Scientist: The target is an archaeal DUF835 domain-containing protein: MSSLLIITPVEKLQKKINKIVSSMQNCTGIYVSLNKTQKSIEETLKKNKIKTEKIFFIDCVTSEKQKEEVLHISPRDLEKLSYAISSFIKEIKGEKFLIIDALSTLLIYNDENKVAAFVKEIADYASENNARVIAFSPSTKGEELLNKIFNFFDKVEKEEDEIKTRKKQDLIY

The starting nanobody, numbered sequentially along its chain, is: QLQLVESGGGLVQAGGSMRLSCAASRNTDFNSGGWHRQAPGKQRELVAKIFIGITDYADSVKGRFTISRDNTKNTVYLQMNSLKVEDTAVYYCAAGRLSRGFGYWGQGTQVTVSS

Folding the sequences together gives this model.
């Protein structure tokens, strides 16, 4: 089991997500969509020849319910979000992956300590239940959160076009 | 082929209770389910849905209806309490896997609530 935090410029985020998801199409996935609606993500993945049949979506974009068949959870409701993620991990048999796209969006709606606690809870539960966690964060905003949560992940990867994660480089050493 | 079969419908007096069942014809890995209903002259409407353990309900049935799953029987249930005449409709179960929504539908079961 491994957990991975990927810090990358906003413009490269979707390309990185596509690569990760494409490499795991034989596994069942849970996709927490904080930046784009489920419809938008599915369209993007399909355009890149990535099948979504094995992905459970949790749509956290702040809007009214768009479709009755979509599971929508407010990004303000970290308790319900944590419960839904844990329920999916518990119910899905075998190896599974969890995508969080993206952590910085939670800071718009929640204080930093609540988001850090949420990330720790999810990472710990996933580690205990055969789930790989890949969390994405744009390299802008959220540096204080990233400092609190990087220890919850087995690996931290950084892309440096705009902001190098200077504190993360210190840890890698 | 996979079929969904509803059961449990029929006639009930207002204030009464009824439990609808929806069973898949073979073992499946269903992870979402729902109940819709269609009253005479009206469009089909979602009544309840369940994604694994996460439930949601139409406002008109909140507190009276409960959706649940039994994974060991590949069955989705709708417990209907405090039934009203306006709950009279054909009830359809729906089910699906993953993010595709409800790809499978039953033939429907009539529920009639008499005053």
């Amino acid at each position: 089991m491994s957990s991975l935090l990927i810090i990358t410029p906003v413009e490269k985020l979707q390309k990185k997500i596509n690569k990760i998801v494409s490499s795991m199409q034989n596994c069942t996935g849970i996709y927490v969509s904080l930046n784009k609606t489920q419809k938008s993500i599915e369209e993007t993945l399909k355009k890149n020849k990535i099948k979504t049949e094995k992905i459970f979506f949790i749509d956290c974009v702040t809007s009214e319910k768009q479709k009755e068949e979509v599971l929508h959870i407010s990004p303000r409701d970290l308790e319900k979000l944590s419960y839904a993620i844990s329920s999916f991990i518990k119910e899905i048999k075998g190896e599974k992956f969890l995508i969080i796209d993206a952590l910085s969006t939670l800071l718009i709606y929640n204080d930093e300590n609540k988001v850090a606690a949420f990330v720790k809870e999810i990472a710990d539960y996933a580690s205990e239940n055969n789930a790989r966690v890949i969390a994405f964060s744009p390299s802008t905003k959220g540096e204080e959160l990233l400092n609190k949560i990087f220890n919850f992940f087995d690996k931290v990867e950084k892309e440096e076009d705009e902001i190098k994660t200077r504190k993360k480089q210190d840890l890698i050493y | 082929q996979l079929q969904l079969v509803e059961s449990g419908g029929g006639l009930v007096q207002a204030g009464g209770s009824m439990r609808l069942s929806c069973a898949a014809s073979r073992n499946t890995d269903f992870n979402s389910g729902g109940w819709h209903r269609q009253a005479p002259g009206k469009q089909r409407e979602l009544v309840a849905k369940i994604f694994i353990g996460i439930t949601d309900y139409a406002d008109s049935v909140k507190g009276r209806f409960t959706i649940s799953r039994d994974n060991t029987k590949n069955t989705v249930y709708l417990q209907m309490n405090s039934l009203k005449v306006e709950d009279t409709a054909v009830y359809y179960c729906a089910a699906g896997r993953l993010s595709r929504g409800f790809g499978y539908w039953g033939q429907g079961t009539q529920v009639t609530v008499s005053s």

Colleague: All structures and outcomes here are computed predictions about the interface, not measurements.

Scientist: Does tyrosine in place of the binder's Phe51 damage the interface? This CDR2 ring rests against target Glu69, Val70 and Leu71.

Colleague: Yes, binding likely suffers. No reliable pose emerges, so I can only suspect that the added hydroxyl suits this partly hydrophobic patch poorly.

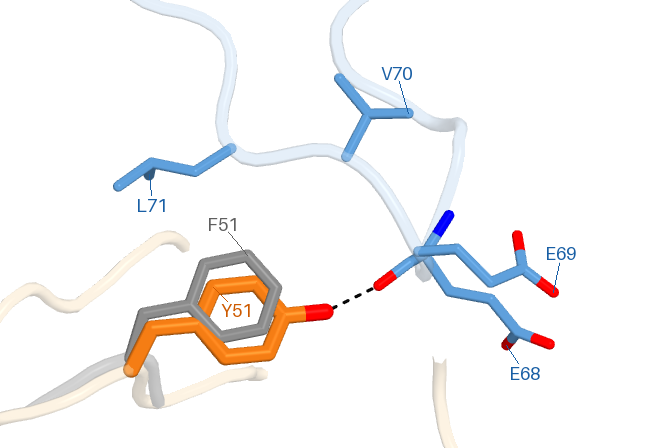
Tyrosine in place of Phe51, with the old side chain gray, the new one orange, and target Glu68, Glu69, Val70 and Leu71 blue. Throughout, dashed lines are the polar contacts of just the one model drawn; the description keeps to bonds found in a majority of the models.

Scientist: Would I regret ordering isoleucine in place of that Phe51, plus phenylalanine in place of Leu98 in CDR3? The leucine touches target Lys54 and Phe56.

Colleague: Not really; predicted binding is about unchanged, so the starting design remains the current lead. Ile51 meets target Leu71 and Phe88, while Phe98 meets target Phe56 and Phe88. The mutations could be neutral or could offset each other.

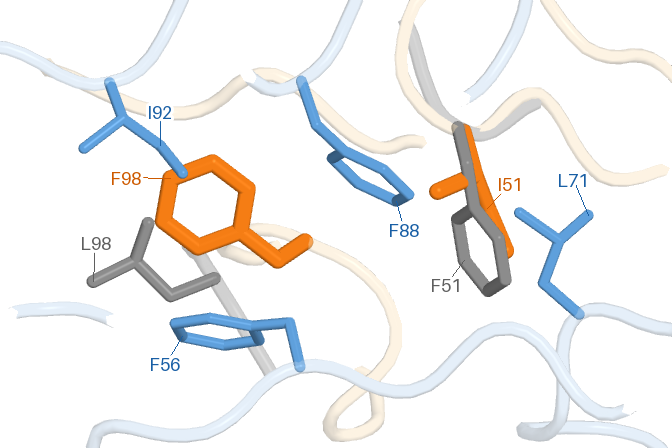
Isoleucine and phenylalanine in place of Phe51 and Leu98, with the old binder overlaid on the new pose, near target Phe56, Leu71 and Phe88.

Scientist: Is tyrosine in place of Phe51 an improvement alongside threonine in place of Ile54? That CDR2 isoleucine sits against target Leu71, Tyr83 and Ala84.

Colleague: No, it's predicted to be a large step backward. The pose is uncertain, but the drop exceeds that with tyrosine alone, suggesting that polar threonine suits those hydrophobic neighbors badly.

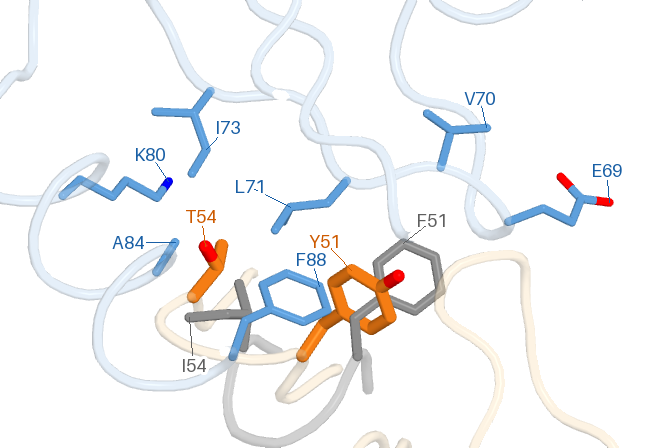
Tyrosine and threonine in place of Phe51 and Ile54, near target Glu69, Leu71, Ala84 and Phe88.

Scientist: Would binding be better or worse with only phenylalanine in place of Leu98, beside target Lys54 and Phe56?

Colleague: Better, by prediction, and this becomes the current lead. Phe98 lies against target Phe56, so aromatic packing may help. Binder Arg100 also loses a potentially repulsive approach to target Lys46.

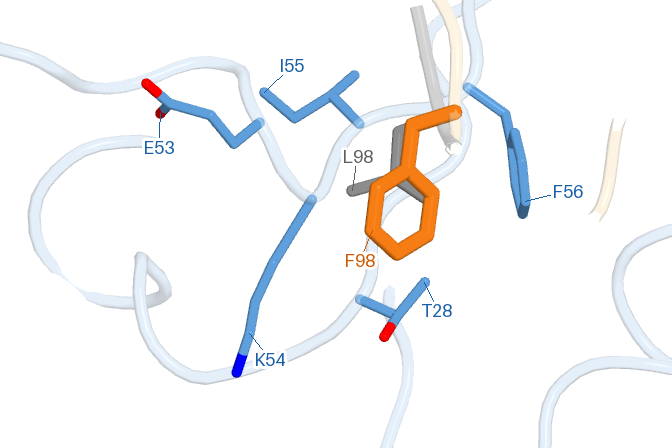
Phenylalanine in place of Leu98, near target Lys54, Ile55 and Phe56.

Scientist: Does tyrosine in place of Lys49 improve affinity? This CDR2 lysine hydrogen-bonds to the target backbone at Lys67 and Val70.

Colleague: No, predicted affinity drops, and there is no dependable pose. A rigid ring probably cannot reproduce the bonds made by lysine's flexible, amine-tipped chain.

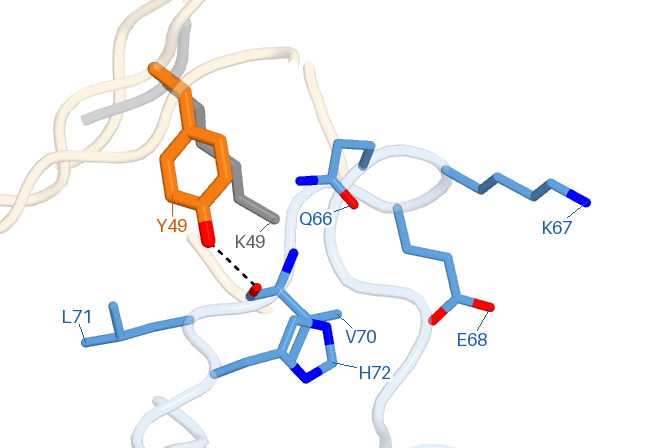
Tyrosine in place of Lys49, near target Lys67, Glu68 and Val70.

Scientist: Take tryptophan in place of Thr55, a CDR2 residue that grazes target Lys80. Which binds more tightly, mutant or current lead?

Colleague: The current lead, by a wide predicted margin. The mutant cannot be placed reliably. Its bulk might disturb the loop, but so faint an original contact doesn't explain the loss.

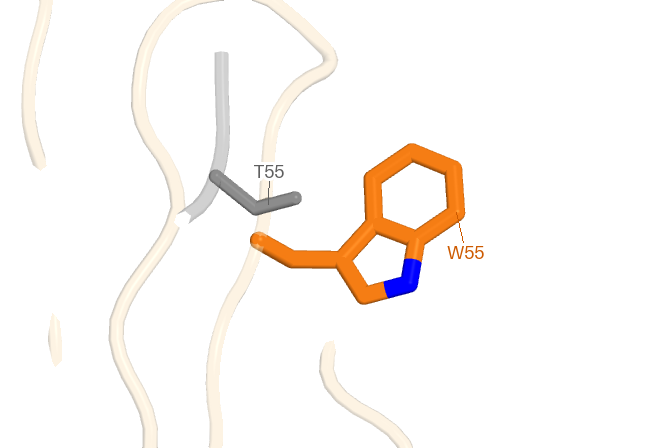
Tryptophan in place of Thr55, with no target residue close enough to draw.

Scientist: Does asparagine in place of Phe51, with leucine back in place of Phe98, harm the interface? The first ring touches target Glu69, Val70 and Leu71, the second target Phe56.

Colleague: Yes, binding likely suffers badly, and no convincing pose remains. Removing both rings plausibly costs hydrophobic packing, though their shares can't be separated.

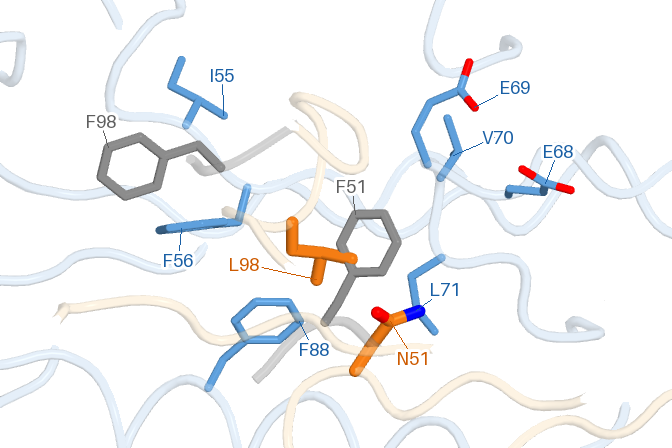
Asparagine and leucine in place of Phe51 and Phe98, near target Phe56, Glu69, Val70 and Leu71.

Scientist: Would I regret leucine in place of Arg100, which leans from CDR3 onto target Glu53?

Colleague: Probably; computed binding gets much worse. Without a trustworthy pose, I can only infer that a positive charge is useful beside that glutamate.

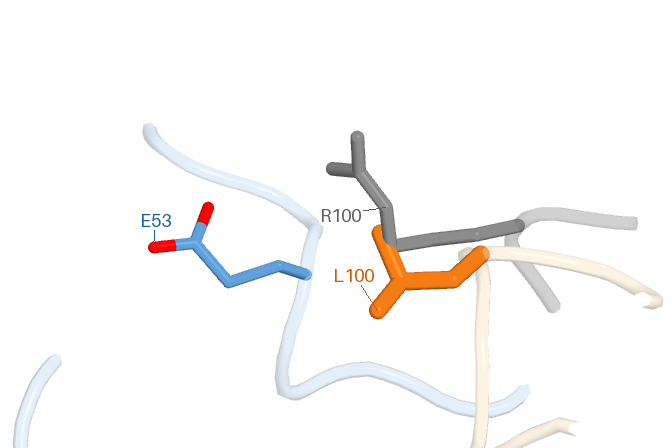
Leucine in place of Arg100, near target Glu53.

Scientist: Is alanine in place of Gly53 an improvement? This CDR2 glycine has no consistent target contact.

Colleague: Yes, a predicted improvement, and it joins Phe98 in the current lead. The new methyl brushes target Tyr83 and Ser87. It may add a little packing or restrain the loop.

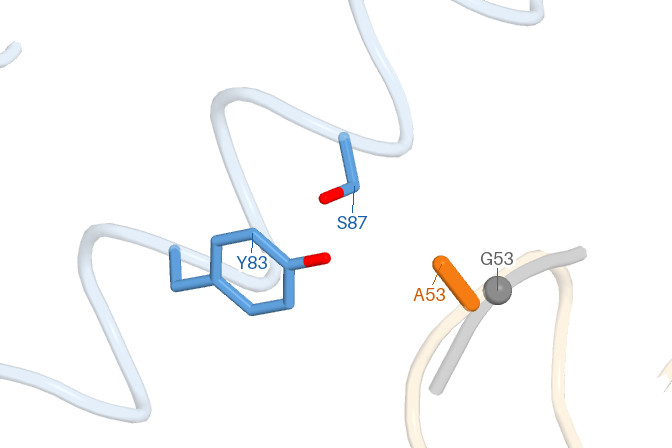
Alanine in place of Gly53, near target Tyr83 and Ser87.

Scientist: Is binding better or worse with isoleucine in place of Ser32 and valine in place of Ile54? The CDR1 serine makes no lasting contact, while Ile54 touches target Leu71, Tyr83, Ala84 and Phe88.

Colleague: Better, as modelled, so both carry forward. Val54 keeps those neighbors, and Ile32 still lacks a steady partner. Elsewhere, binder Asp56 gains a salt bridge to target Lys80, and binder Lys49 bonds to target Glu68's backbone. Binder Ser99 moves its hydrogen bond from target Ile55's backbone to that of Glu53, which binder Arg100 stops touching. The interface may be settling more snugly, but neither mutation can take sole credit.

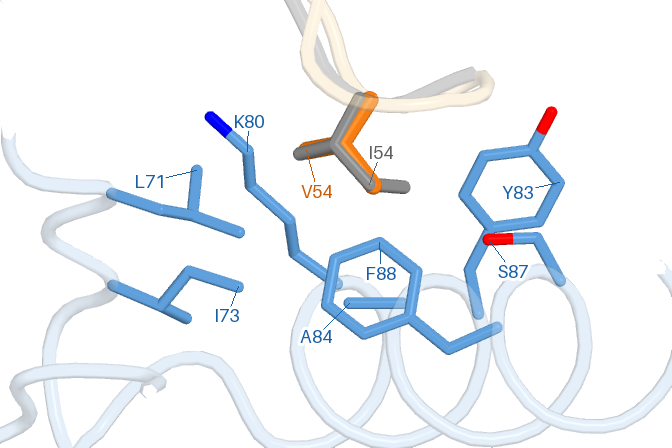
Valine in place of Ile54, near target Leu71, Tyr83, Ala84 and Phe88.

Scientist: Does serine in place of Lys49 raise affinity? The lysine now bonds to the target backbone at Lys67, Glu68 and Val70.

Colleague: No, expected affinity falls. Ser49 makes no stable contact, probably being too short to reach, and binder Val54 loses touch with target Phe88.

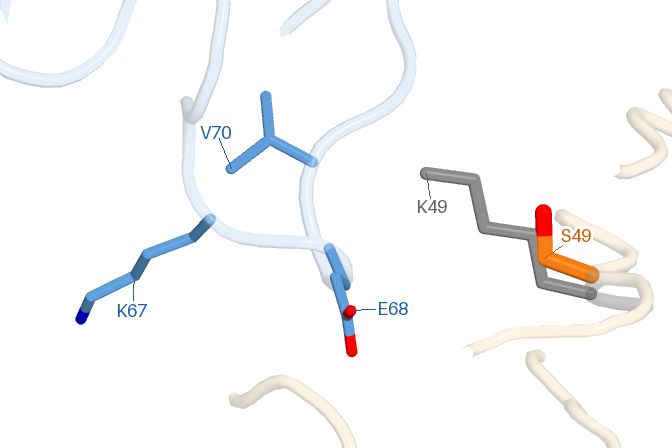
Serine in place of Lys49, near target Lys67, Glu68 and Val70.

Scientist: Compare the current lead with just isoleucine in place of Phe51, the ring against target Glu69, Val70 and Leu71. Which binds more tightly?

Colleague: The current lead is predicted to. Ile51 touches target Val70, Leu71 and Phe88 but misses Glu69. Binder Asn31 and Ile52 gain packing, yet binder Thr55 loses its backbone hydrogen bond to target Lys80, and binder Arg69 its salt bridge to target Glu91. The flat ring may seat the binder better for those bonds.

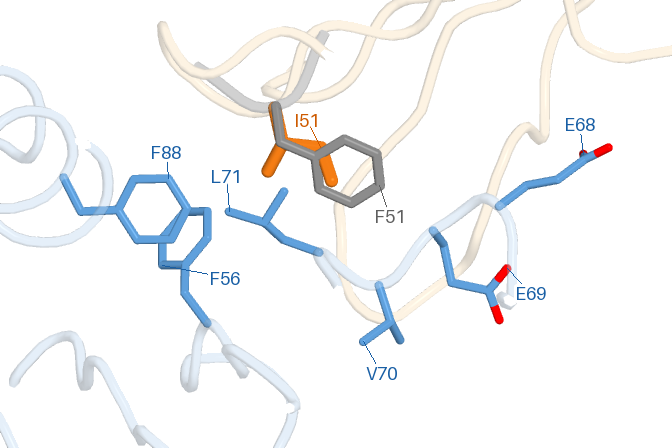
Isoleucine in place of Phe51, near target Glu69, Val70, Leu71 and Phe88.

Scientist: Does proline in place of Phe102 damage the interface? This CDR3 ring only skims target Glu68 and Glu69.

Colleague: Yes, binding likely suffers severely, with no credible pose. Such light contacts hardly explain that; proline may distort CDR3 by restricting its backbone and removing an amide hydrogen.

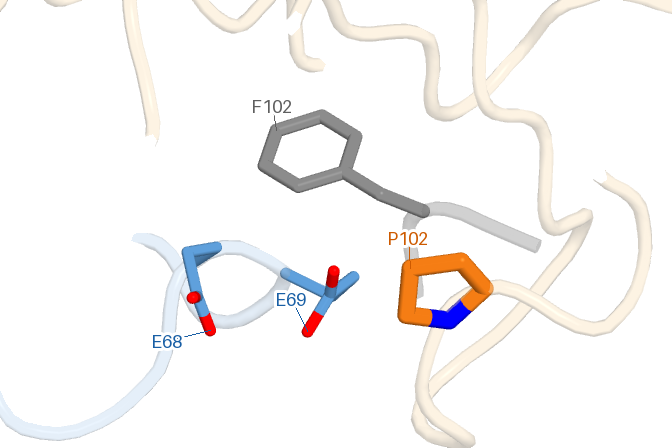
Proline in place of Phe102, near target Glu68 and Glu69.

Scientist: Would I regret tyrosine in place of Phe51 on the current lead, where the ring still meets target Glu69, Val70 and Leu71?

Colleague: Probably; predicted binding worsens. Tyr51 hydrogen-bonds to target Glu69's backbone and touches target Leu71 and Phe88, but binder Ser99 loses hold of target Glu53. The new bond may not repay that loss and the cost of stripping water from the hydroxyl.

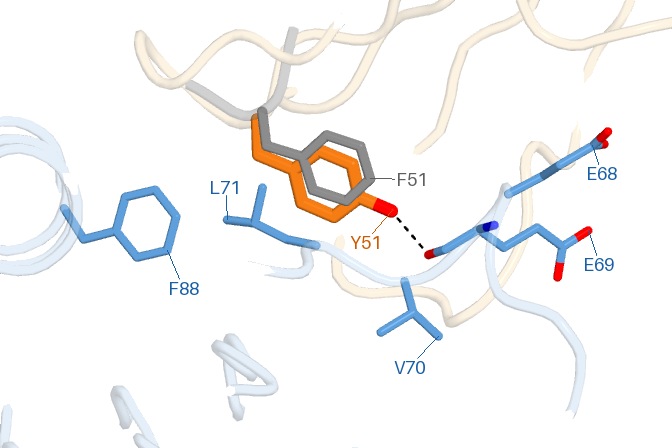
Tyrosine in place of Phe51, near target Glu69, Leu71 and Phe88.

Scientist: Is lysine in place of Ser99 an improvement? This CDR3 serine touches target Glu53 and bonds to its backbone.

Colleague: No, it's a predicted step backward. Lys99 forms a salt bridge with target Glu42 and hydrogen-bonds to target Thr52, so the contacts don't explain the drop. Immobilizing a long, charged chain may cost more than they return.

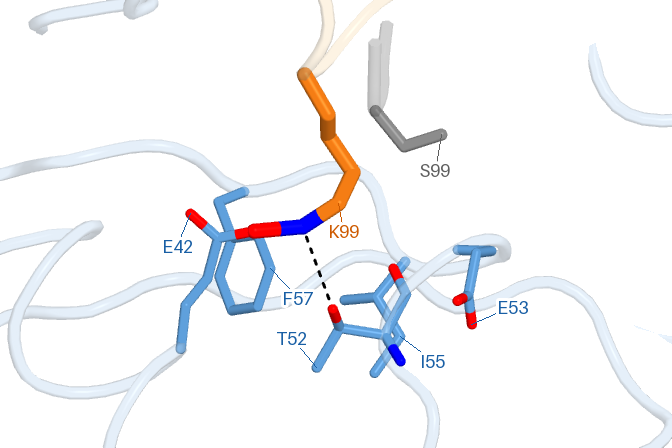
Lysine in place of Ser99, near target Glu42, Thr52 and Glu53.

Scientist: Would binding be better or worse with phenylalanine in place of Lys49 and glutamine in place of Ser99? Both originals bond to the target backbone, lysine at Lys67, Glu68 and Val70, serine at Glu53.

Colleague: Worse, the prediction suggests. The pose shifts, with Phe49 against target Phe56, Glu69 and Leu71, and Gln99 against target Glu53. Binder Phe51 trades target Glu69 and Val70 for Phe88. The new packing seemingly cannot replace the hydrogen bonds, though either mutation could be responsible.

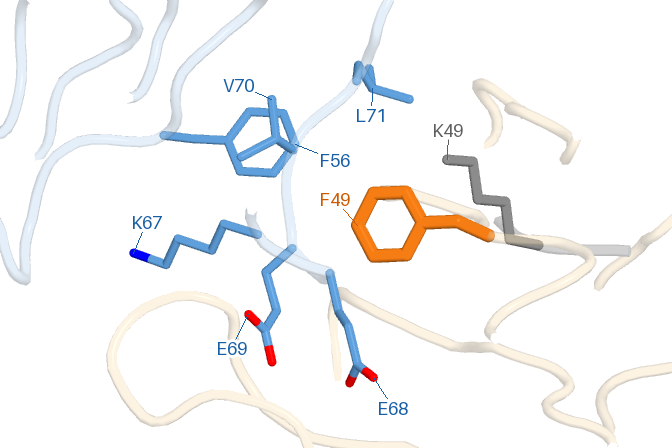
Phenylalanine in place of Lys49, near target Phe56, Glu69 and Leu71.

Scientist: Does alanine in place of Ser99, the partner of target Glu53, improve affinity?

Colleague: No, predicted affinity is about steady, and the current lead stays. Ala99 has no persistent contact, suggesting that serine's hydrogen bond adds little overall.

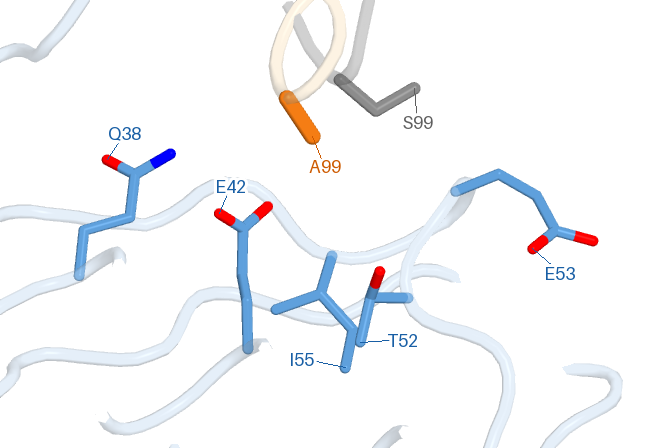
Alanine in place of Ser99, near target Thr52, Glu53 and Ile55.

Scientist: Which design is best overall?

Colleague: The one carrying Ile32, Ala53, Val54 and Phe98. It is predicted to bind far better than the start, with moderate confidence in its interface: QLQLVESGGGLVQAGGSMRLSCAASRNTDFNIGGWHRQAPGKQRELVAKIFIAVTDYADSVKGRFTISRDNTKNTVYLQMNSLKVEDTAVYYCAAGRFSRGFGYWGQGTQVTVSS

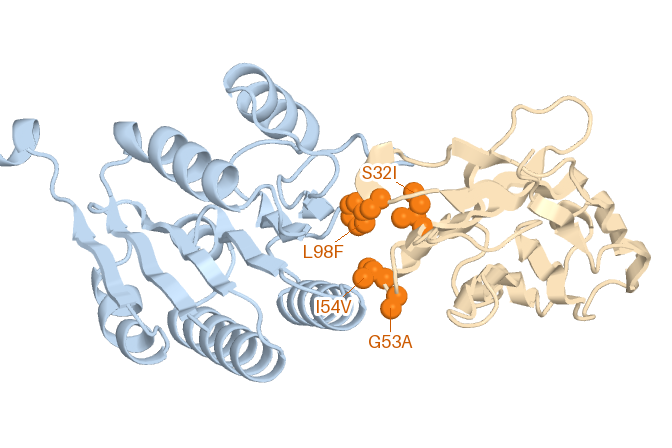
The final complex, with the target pale blue, the binder pale orange and side chains that differ from the start as orange spheres.

Scientist: What does this target want from a binder?

Colleague: The predictions favor hydrophobic cover for target Phe56, Leu71, Tyr83 and Phe88. On the binder, that means phenylalanines at 51 and 98, the unvaried Ile52, alanine at 53 and a nonpolar residue at 54, where valine is favored in combination with Ile32.

Around that core, they favor binder Lys49 bonding to the target backbone and a small residue at 99. Binder Asp56 and Arg69 form modelled salt bridges with target Lys80 and Glu91, though no mutant tests them.

The predictions argue against replacing the binder's Lys49 or Phe51, lengthening its residue 99, or giving it threonine at 54, tryptophan at 55, leucine at 100 or proline at 102.